Sequence changes in a minibinder designed against Comamonadaceae chorismate mutase

The starting design was a 94-residue minibinder that lay with its second helix against chorismate mutase from Comamonadaceae. Nothing was measured in the laboratory; every structure and every effect was a computational prediction.

Target sequence: MHSVQASRPDGREETMEPAAHGAASAPKSAGAIFAGRNEEAERILQSLRDELDGLDRTLLETLRQRLVCCCRIGLHKRNHAIPMMQPHRIGVVQERAAVFAAEHGMSPSFLRALYELIITETCRLEDEIIGAPDAAA

Starting design: QFHFDFSKYGLSPEDFKDVKEEEEGGIVYVNVKGKRVEFPKSNAENFREFLKYLKKYREGKLLSEQDQFYFKLYFQQMYRRFKRAEEAERRRRQ

Co-folded model of the target and the binder:
Amino acid sequence: MHSVQASRPDGREETMEPAAHGAASAPKSAGAIFAGRNEEAERILQSLRDELDGLDRTLLETLRQRLVCCCRIGLHKRNHAIPMMQPHRIGVVQERAAVFAAEHGMSPSFLRALYELIITETCRLEDEIIGAPDAAA
Amino acid sequence: QFHFDFSKYGLSPEDFKDVKEEEEGGIVYVNVKGKRVEFPKSNAENFREFLKYLKKYREGKLLSEQDQFYFKLYFQQMYRRFKRAEEAERRRRQ
Repeated sequence: MHSVQASRPDGREETMEPAAHGAASAPKSAGAIFAGRNEEAERILQSLRDELDGLDRTLLETLRQRLVCCCRIGLHKRNHAIPMMQPHRIGVVQERAAVFAAEHGMSPSFLRALYELIITETCRLEDEIIGAPDAAA
Repeated sequence: QFHFDFSKYGLSPEDFKDVKEEEEGGIVYVNVKGKRVEFPKSNAENFREFLKYLKKYREGKLLSEQDQFYFKLYFQQMYRRFKRAEEAERRRRQ
């Protein structure tokens, strides 16, 4: 019956069971069991943090690649005199994020806000690339 | 309900009243707050869209979060071009 989700300090040992106190004459043994439990909990927590760190690396790398792609798009727009902002495309990307949120039990308002930050930054970068006076002119 | 603080950018809605476009050599010129702002012809559509969203803003018709976001994007694009015009004018005076 012991479960991680039931992290009640089960404890409430109602619990004056003599068998539990049989080890009282070996405090080192009882201390080792308690220390082992804390040590396991810390190992589990560190493992979860390592997983989160890996996810964060993937997230950041994906964002970097997305920004690089947007810069390539910006160069293409500059080379062909295409408008910097295309509201239809922006709306498609935002709608996909909202649909993804609904499908996966995420907050649509959170993903909308995230994508507004992402889109704002990409528009800034594209405008810098397109607006640069550069050698082409 | 939706409030946009133009003063953070040194501008006001009045700065876009009665603006006139001039086109020369594939570049559209617009005077904004006494600065001659340049838009490549392909980008002039974005400035015209900004004016449409600004009109909605003045009339209290920017009701959806999507329209408010588009307004902010169009404003930022116009503002960056305005700042380029300011910097170009400063350099010509030196």

At one end of that helix, binder Gln66 hydrogen-bonded to target Gln94 and Arg112, and Phe69 rested against target Gln94, Glu116 and Ile119. Binder Tyr70, Leu73 and Tyr74 covered a nonpolar patch of target Met85, Pro87 and Ile90, with Tyr70 also bonding to the Pro87 backbone. Farther along, binder Arg80 formed a salt bridge with target Asp127, and Arg84 lay on target Gly131. All changes were in the binder, and each mutant was compared with the parent sequence, meaning the best design up to that point.

(1) E65I+Q77Y+R80K was predicted to be unfavorable for binding. In the parent sequence, binder Glu65 and Gln77 only grazed the target, whereas Arg80 paired with target Asp127. The mutant could not be placed reliably, so the cost could not be traced to any one of these helix 2 changes.

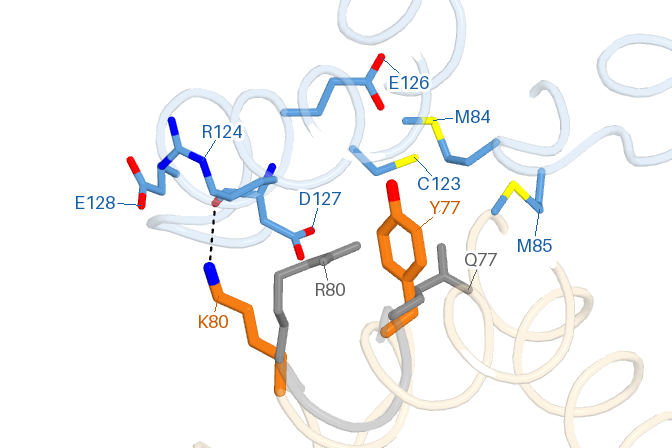
R80K and Q77Y near target Met84, Met85 and Asp127, with old side chains in gray, new ones in orange and target residues in blue. Dashes in these pictures mark polar contacts in a single prediction; the text counts only contacts that most of the models share.

(2) With F69V+L73D+Q77D, the binder was predicted to grip the target worse. No dependable arrangement emerged. Shrinking binder Phe69 and putting carboxylates near target Met85 and Asp127 plausibly traded nonpolar packing for buried charge and repulsion.

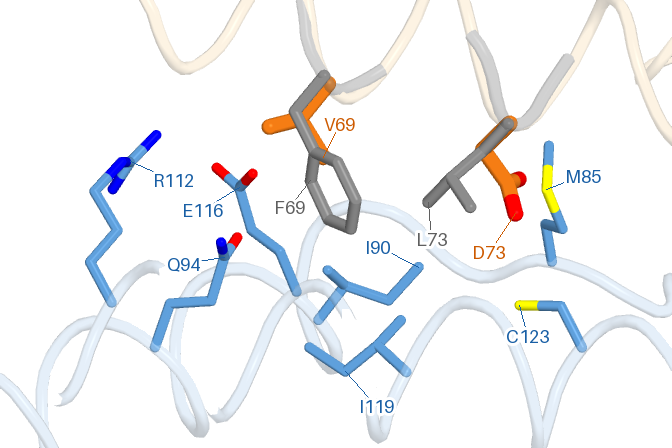
L73D and F69V, overlaid on the parent pose, near target Met85, Glu116 and Ile119.

(3) Engineered into the parent sequence, E14D+S42T+F69R greatly loosened predicted binding. Binder Glu14, in a loop, had no stable contact, and Ser42, in helix 1, only brushed target residues 81 to 83. Replacing the ring against target Ile119 with a charged side chain was thus the likeliest cause, although the mutant's placement was uncertain.

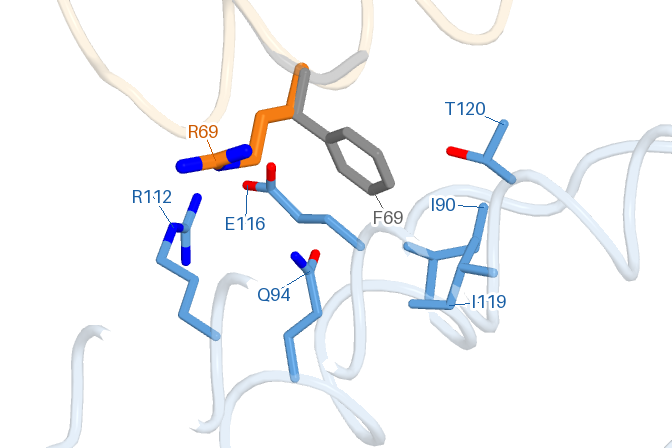
F69R, overlaid on the parent pose, near target Gln94, Arg112, Glu116 and Ile119.

(4) N43L+Y70L+R80H was computed to be strongly unfavorable for binding. It replaced binder Asn43, at the fringe of target Pro83 and Ile130, along with the tyrosine bonded to target Pro87 and the arginine paired with target Asp127. No reliable complex was obtained, and the three effects could not be separated.

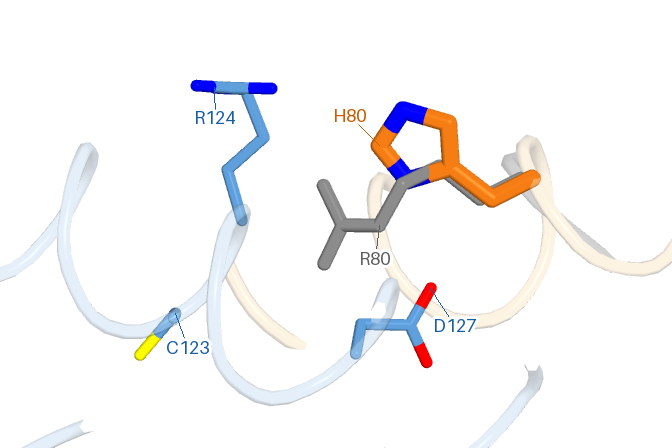
R80H, overlaid on the parent pose, near target Cys123, Arg124 and Asp127.

(5) With S42F+R80F+R81F, the modelled binder gripped the target worse. Binder Ser42 and Arg81 had made only glancing contacts, while Arg80 had supplied a salt bridge that phenylalanine cannot form. Bulky rings may have fitted poorly around target Pro83 and Asp127, but the structure was too uncertain to tell.

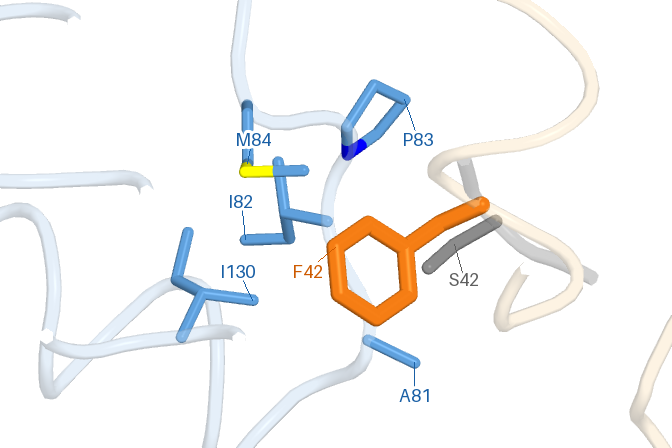
S42F, overlaid on the parent pose, near target Ala81, Ile82 and Pro83.

(6) Introduced alone, R80D greatly loosened predicted binding. The mutant had no well-defined position on the target. An acid now replaced the helix 2 arginine that had paired with target Asp127, which probably turned attraction into repulsion.

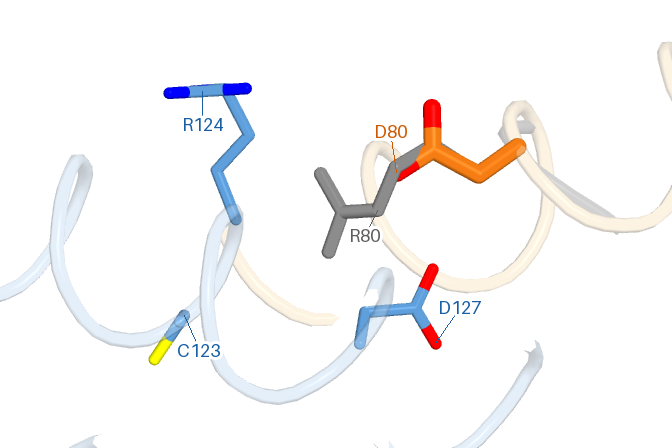
R80D, overlaid on the parent pose, near target Arg124 and Asp127.

(7) P40R+S42G+Q66N was predicted to be strongly favorable for binding. Binder Pro40, in a loop, had made no lasting contact. Arg40 reached target Pro133 and Asp134, hydrogen-bonded to the Ala132 backbone, and lay against target Arg78 despite their like charges. Binder Gly42 remained peripheral, and Asn66 kept the bond to target Arg112 but lost that to Gln94. In helix 1, binder Asn43 and Asn46 gained hydrogen bonds to the backbone of target Met84, and Asn46 also to that of Met85. This broader interface probably explained the gain, though no single change was isolated. The mutant became the parent sequence.

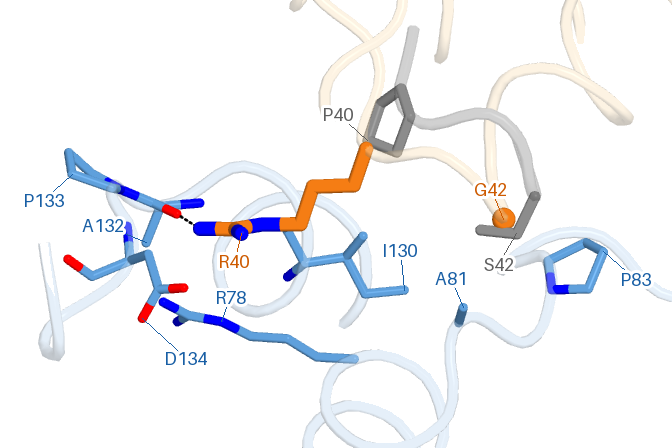
P40R and S42G near target Arg78, Pro83, Ala132 and Pro133.

(8) With R40E+N43S+E65L, the binder was expected to grip the target far worse. The changes reversed the charge at binder position 40, shortened the side chain bonded to target Met84, and removed a salt bridge that binder Glu65 now made with target Arg112. Any of these could have mattered, and the new contacts could not be assigned.

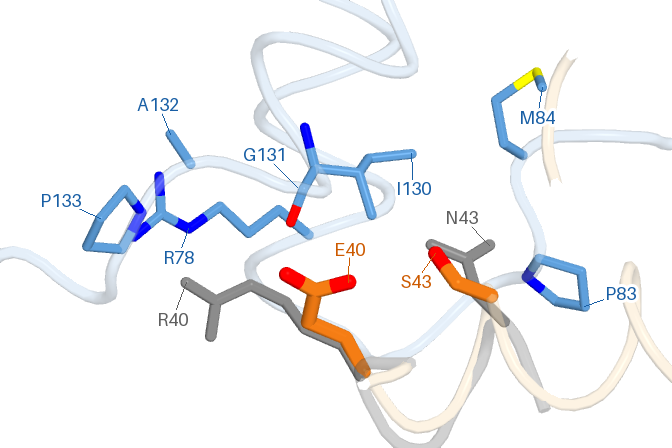
R40E and N43S, overlaid on the parent pose, near target Arg78, Met84 and Pro133.

(9) Engineered into the parent sequence, L73F greatly loosened modelled binding. Binder Leu73 had nestled against target Met85 and Thr120. The mutant could not be positioned with confidence, suggesting that a rigid aromatic ring did not fit the site even though it was hydrophobic.

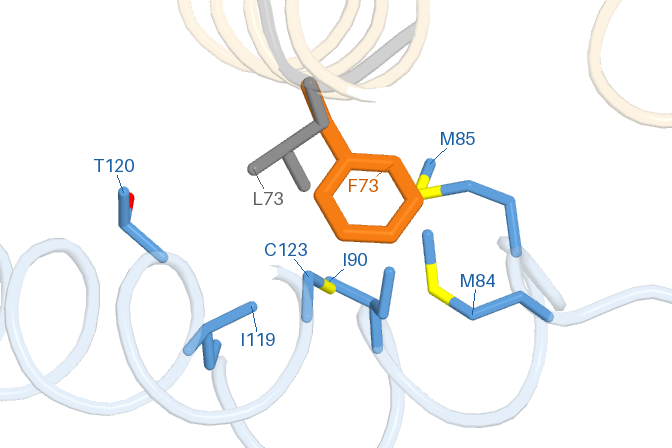
L73F, overlaid on the parent pose, near target Met85, Thr120 and Cys123.

(10) N43D+E45D+N66H was computed to be unfavorable for binding. Binder Asp43 kept the bond to the target Met84 backbone and added one to Met85, while Arg40 left target Arg78 for the backbone of Lys77 and Ile82. However, the shorter binder Asp45 lost target Pro83, His66 lost target Arg112, and Asn46 lost its bond to target Met84. These losses apparently outweighed the gains.

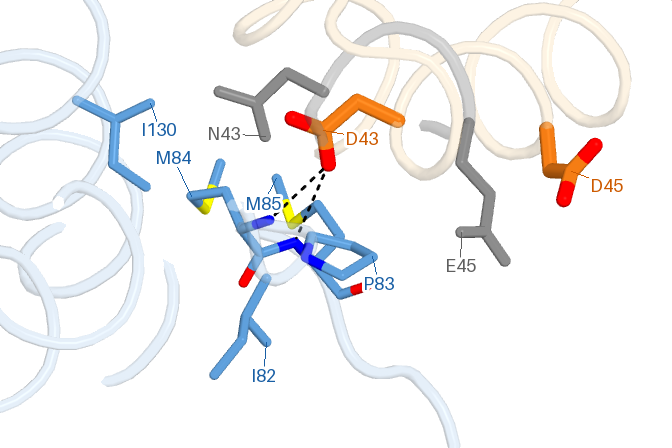
N43D and E45D near target Pro83, Met84 and Met85.

(11) With Y70I, the binder was predicted to grip the target better. In helix 2, Tyr70 had lain against target Pro87 and Ile90, whereas Ile70 met only Pro87, and binder Asn66 lost its bond to target Arg112. A compact aliphatic side chain may have suited the proline surface, but the contacts did not explain the gain. The change was carried forward.

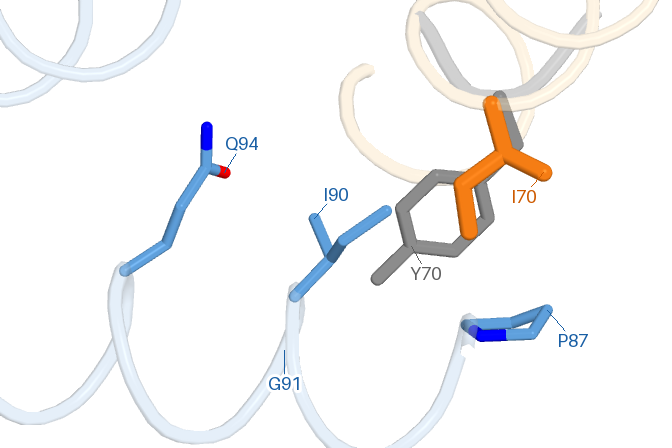
Y70I near target Pro87, Ile90 and Gln94.

(12) Added to the parent sequence, E38A+R81H tightened predicted binding. Binder Ala38, in strand 3, rested on target Pro133 as the glutamate had. Binder His81 only skimmed target Asp127, giving up the arginine's salt bridge there and its contacts with Gly131 and Pro133. Meanwhile, binder Ile27 reached target Pro133, Arg40 bonded to the target Ile130 backbone, and Asn66 regained target Arg112. The smaller side chains may have let the target's loop settle against the binder's strands. Both changes were retained.

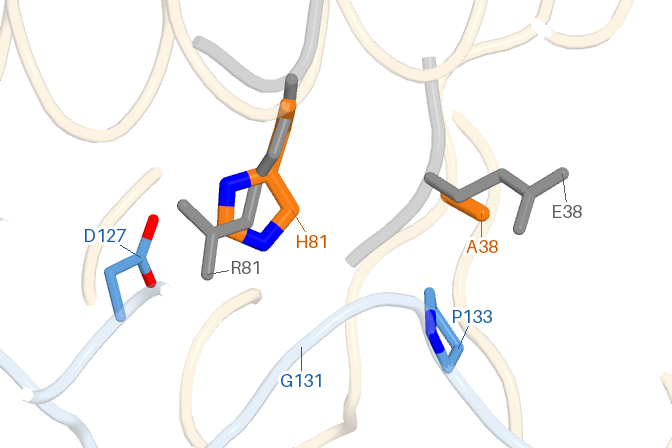
R81H and E38A near target Asp127, Gly131 and Pro133.

(13) N46T+L73Q was predicted to be strongly unfavorable for binding. Binder Thr46 still touched target Met85 but lost Pro83 and both of the asparagine's bonds to the target backbone. Binder Gln73 gained a hydrogen bond to target Thr120 but lost Cys123. Both the missing backbone bonds and an amide in a largely nonpolar site could have contributed.

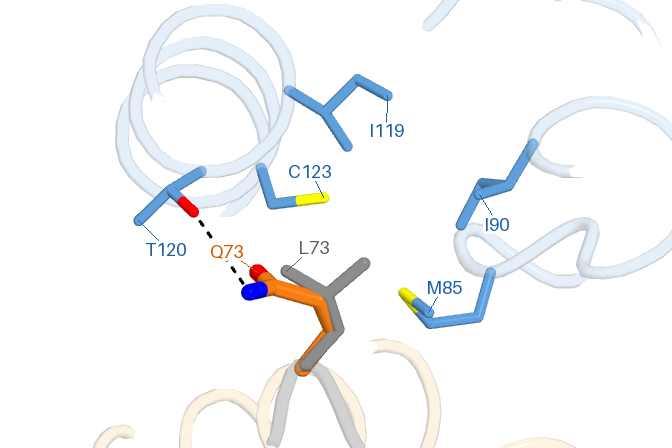
L73Q near target Met85, Thr120 and Cys123.

(14) With L73M, the modelled binder gripped the target about the same. Met73 kept target Met85 and Thr120 but not Cys123, and binder Arg84 gained contact with target Ala132. A flexible nonpolar chain apparently fitted where phenylalanine had not. Leucine was retained.

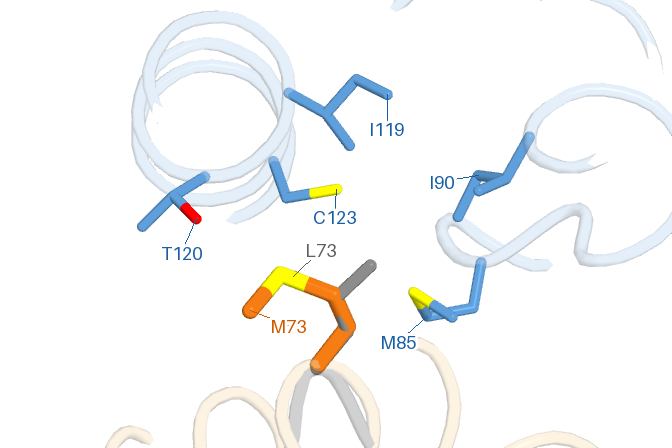
L73M near target Met85, Thr120 and Cys123.

(15) Engineered into the parent sequence, R40Q+R80K greatly loosened computed binding. Binder Gln40 kept target Pro133 but lost Arg78 and the bond to the Ile130 backbone. Binder Lys80 preserved the salt bridge to target Asp127 without the arginine's packing against Arg124 and Asp127. Arginine's reach and broad guanidinium group seemed to matter at one or both positions.

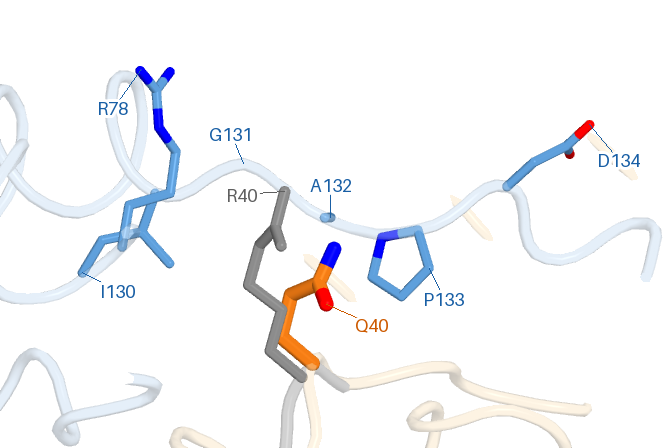
R40Q near target Arg78, Ile130 and Pro133.

(16) F69R+L73W was predicted to be strongly unfavorable for binding. Binder Phe69 had covered target Ile90, Glu116 and Ile119, one helical turn from Leu73. No trustworthy placement was found, but charge at position 69 and a large ring at 73 echoed mutants 3 and 9 and probably disrupted this nonpolar core.

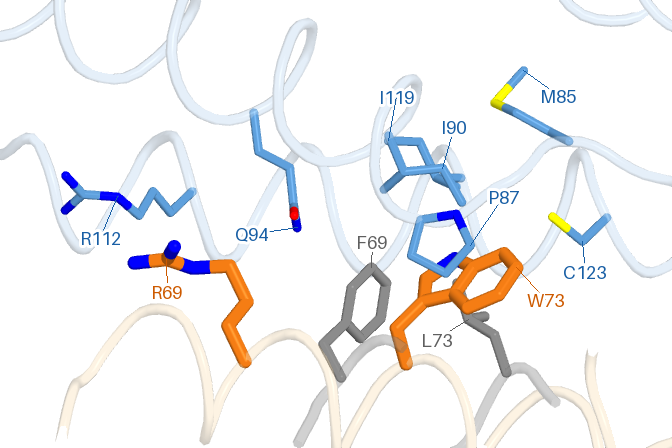
L73W and F69R, overlaid on the parent pose, near target Met85, Ile90 and Ile119.

(17) With A38N, the binder was expected to grip the target about the same. Asparagine lay against target Pro133, as alanine and glutamate had, suggesting that this strand 3 contact required no particular chemistry. Alanine was kept.

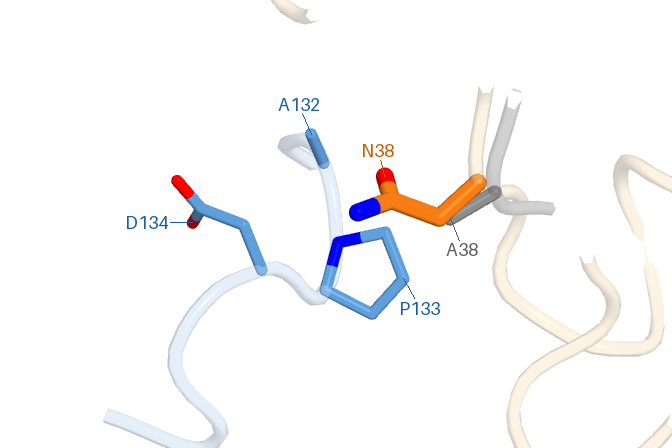
A38N near target Ala132, Pro133 and Asp134.

(18) Introduced together, L73V+H81L loosened predicted binding. The shorter binder Val73 reached target Met85 and Cys123 but no longer Thr120, while position 81 exchanged a faint contact with target Asp127 for one with Ala132. An underfilled site at position 73 was the more likely explanation, although valine was not tested alone.

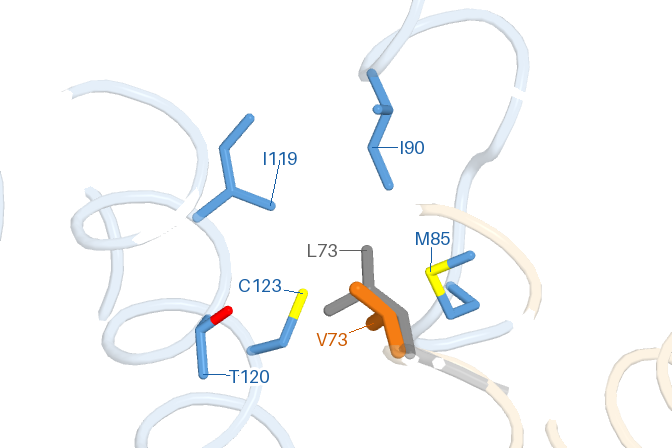
L73V near target Met85, Thr120 and Cys123.

(19) R80Q+R84H was computed to be neutral for binding. Both salt bridges from helix 2 to target Asp127 disappeared. Binder Gln80 stayed against target Arg124, His84 bonded to the target Ala132 backbone, Asn43 picked up a hydrogen bond to target Asp127, and Leu73 gained target Ile90 and Ile119. These contacts may have compensated for the lost charge pairs. The parent sequence was kept.

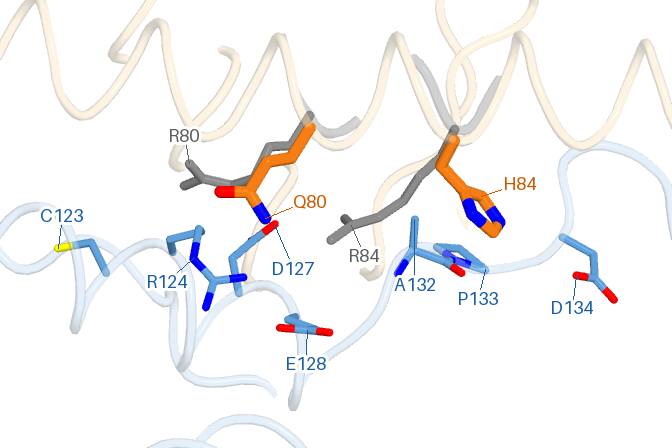
R80Q and R84H near target Arg124, Asp127 and Ala132.

The best design overall was mutant 12, which carried E38A+P40R+S42G+Q66N+Y70I+R81H. It was predicted to bind far better than the starting design, and its interface was modelled with confidence.

Final design: QFHFDFSKYGLSPEDFKDVKEEEEGGIVYVNVKGKRVAFRKGNAENFREFLKYLKKYREGKLLSENDQFIFKLYFQQMYRHFKRAEEAERRRRQ

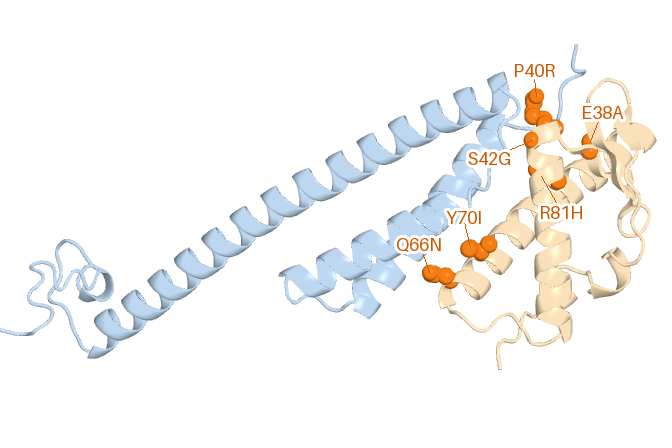
The final complex, with the target in pale blue, the binder in pale orange and the side chains that differ from the start as orange spheres.

For this target, the predictions favored a nonpolar face on binder helix 2, with Phe69 against target Ile90 and Ile119, isoleucine rather than tyrosine at position 70 against target Pro87, and Tyr74 against target Met85. Binder position 73 did best with leucine or methionine, facing target Met85 and Thr120. Polar contacts flanked this core, with binder Glu65 and Asn66 meeting target Arg112, and binder Arg80 and Arg84 meeting target Asp127, although glutamine and histidine together could replace those two arginines.

The predictions also favored side chains able to hydrogen-bond to the backbone of the target's loops: asparagines at binder positions 43 and 46 for target Met84 and Met85, and a long arginine at 40 reaching target Ile130 and lying on Pro133. Binder position 38 accepted alanine or asparagine. The clearest things to avoid were phenylalanine at binder position 73 and aspartate at 80, each tested alone. Combined changes also argued against arginine or valine at 69, polar or smaller residues at 73, and replacing binder Arg40 or Asn46.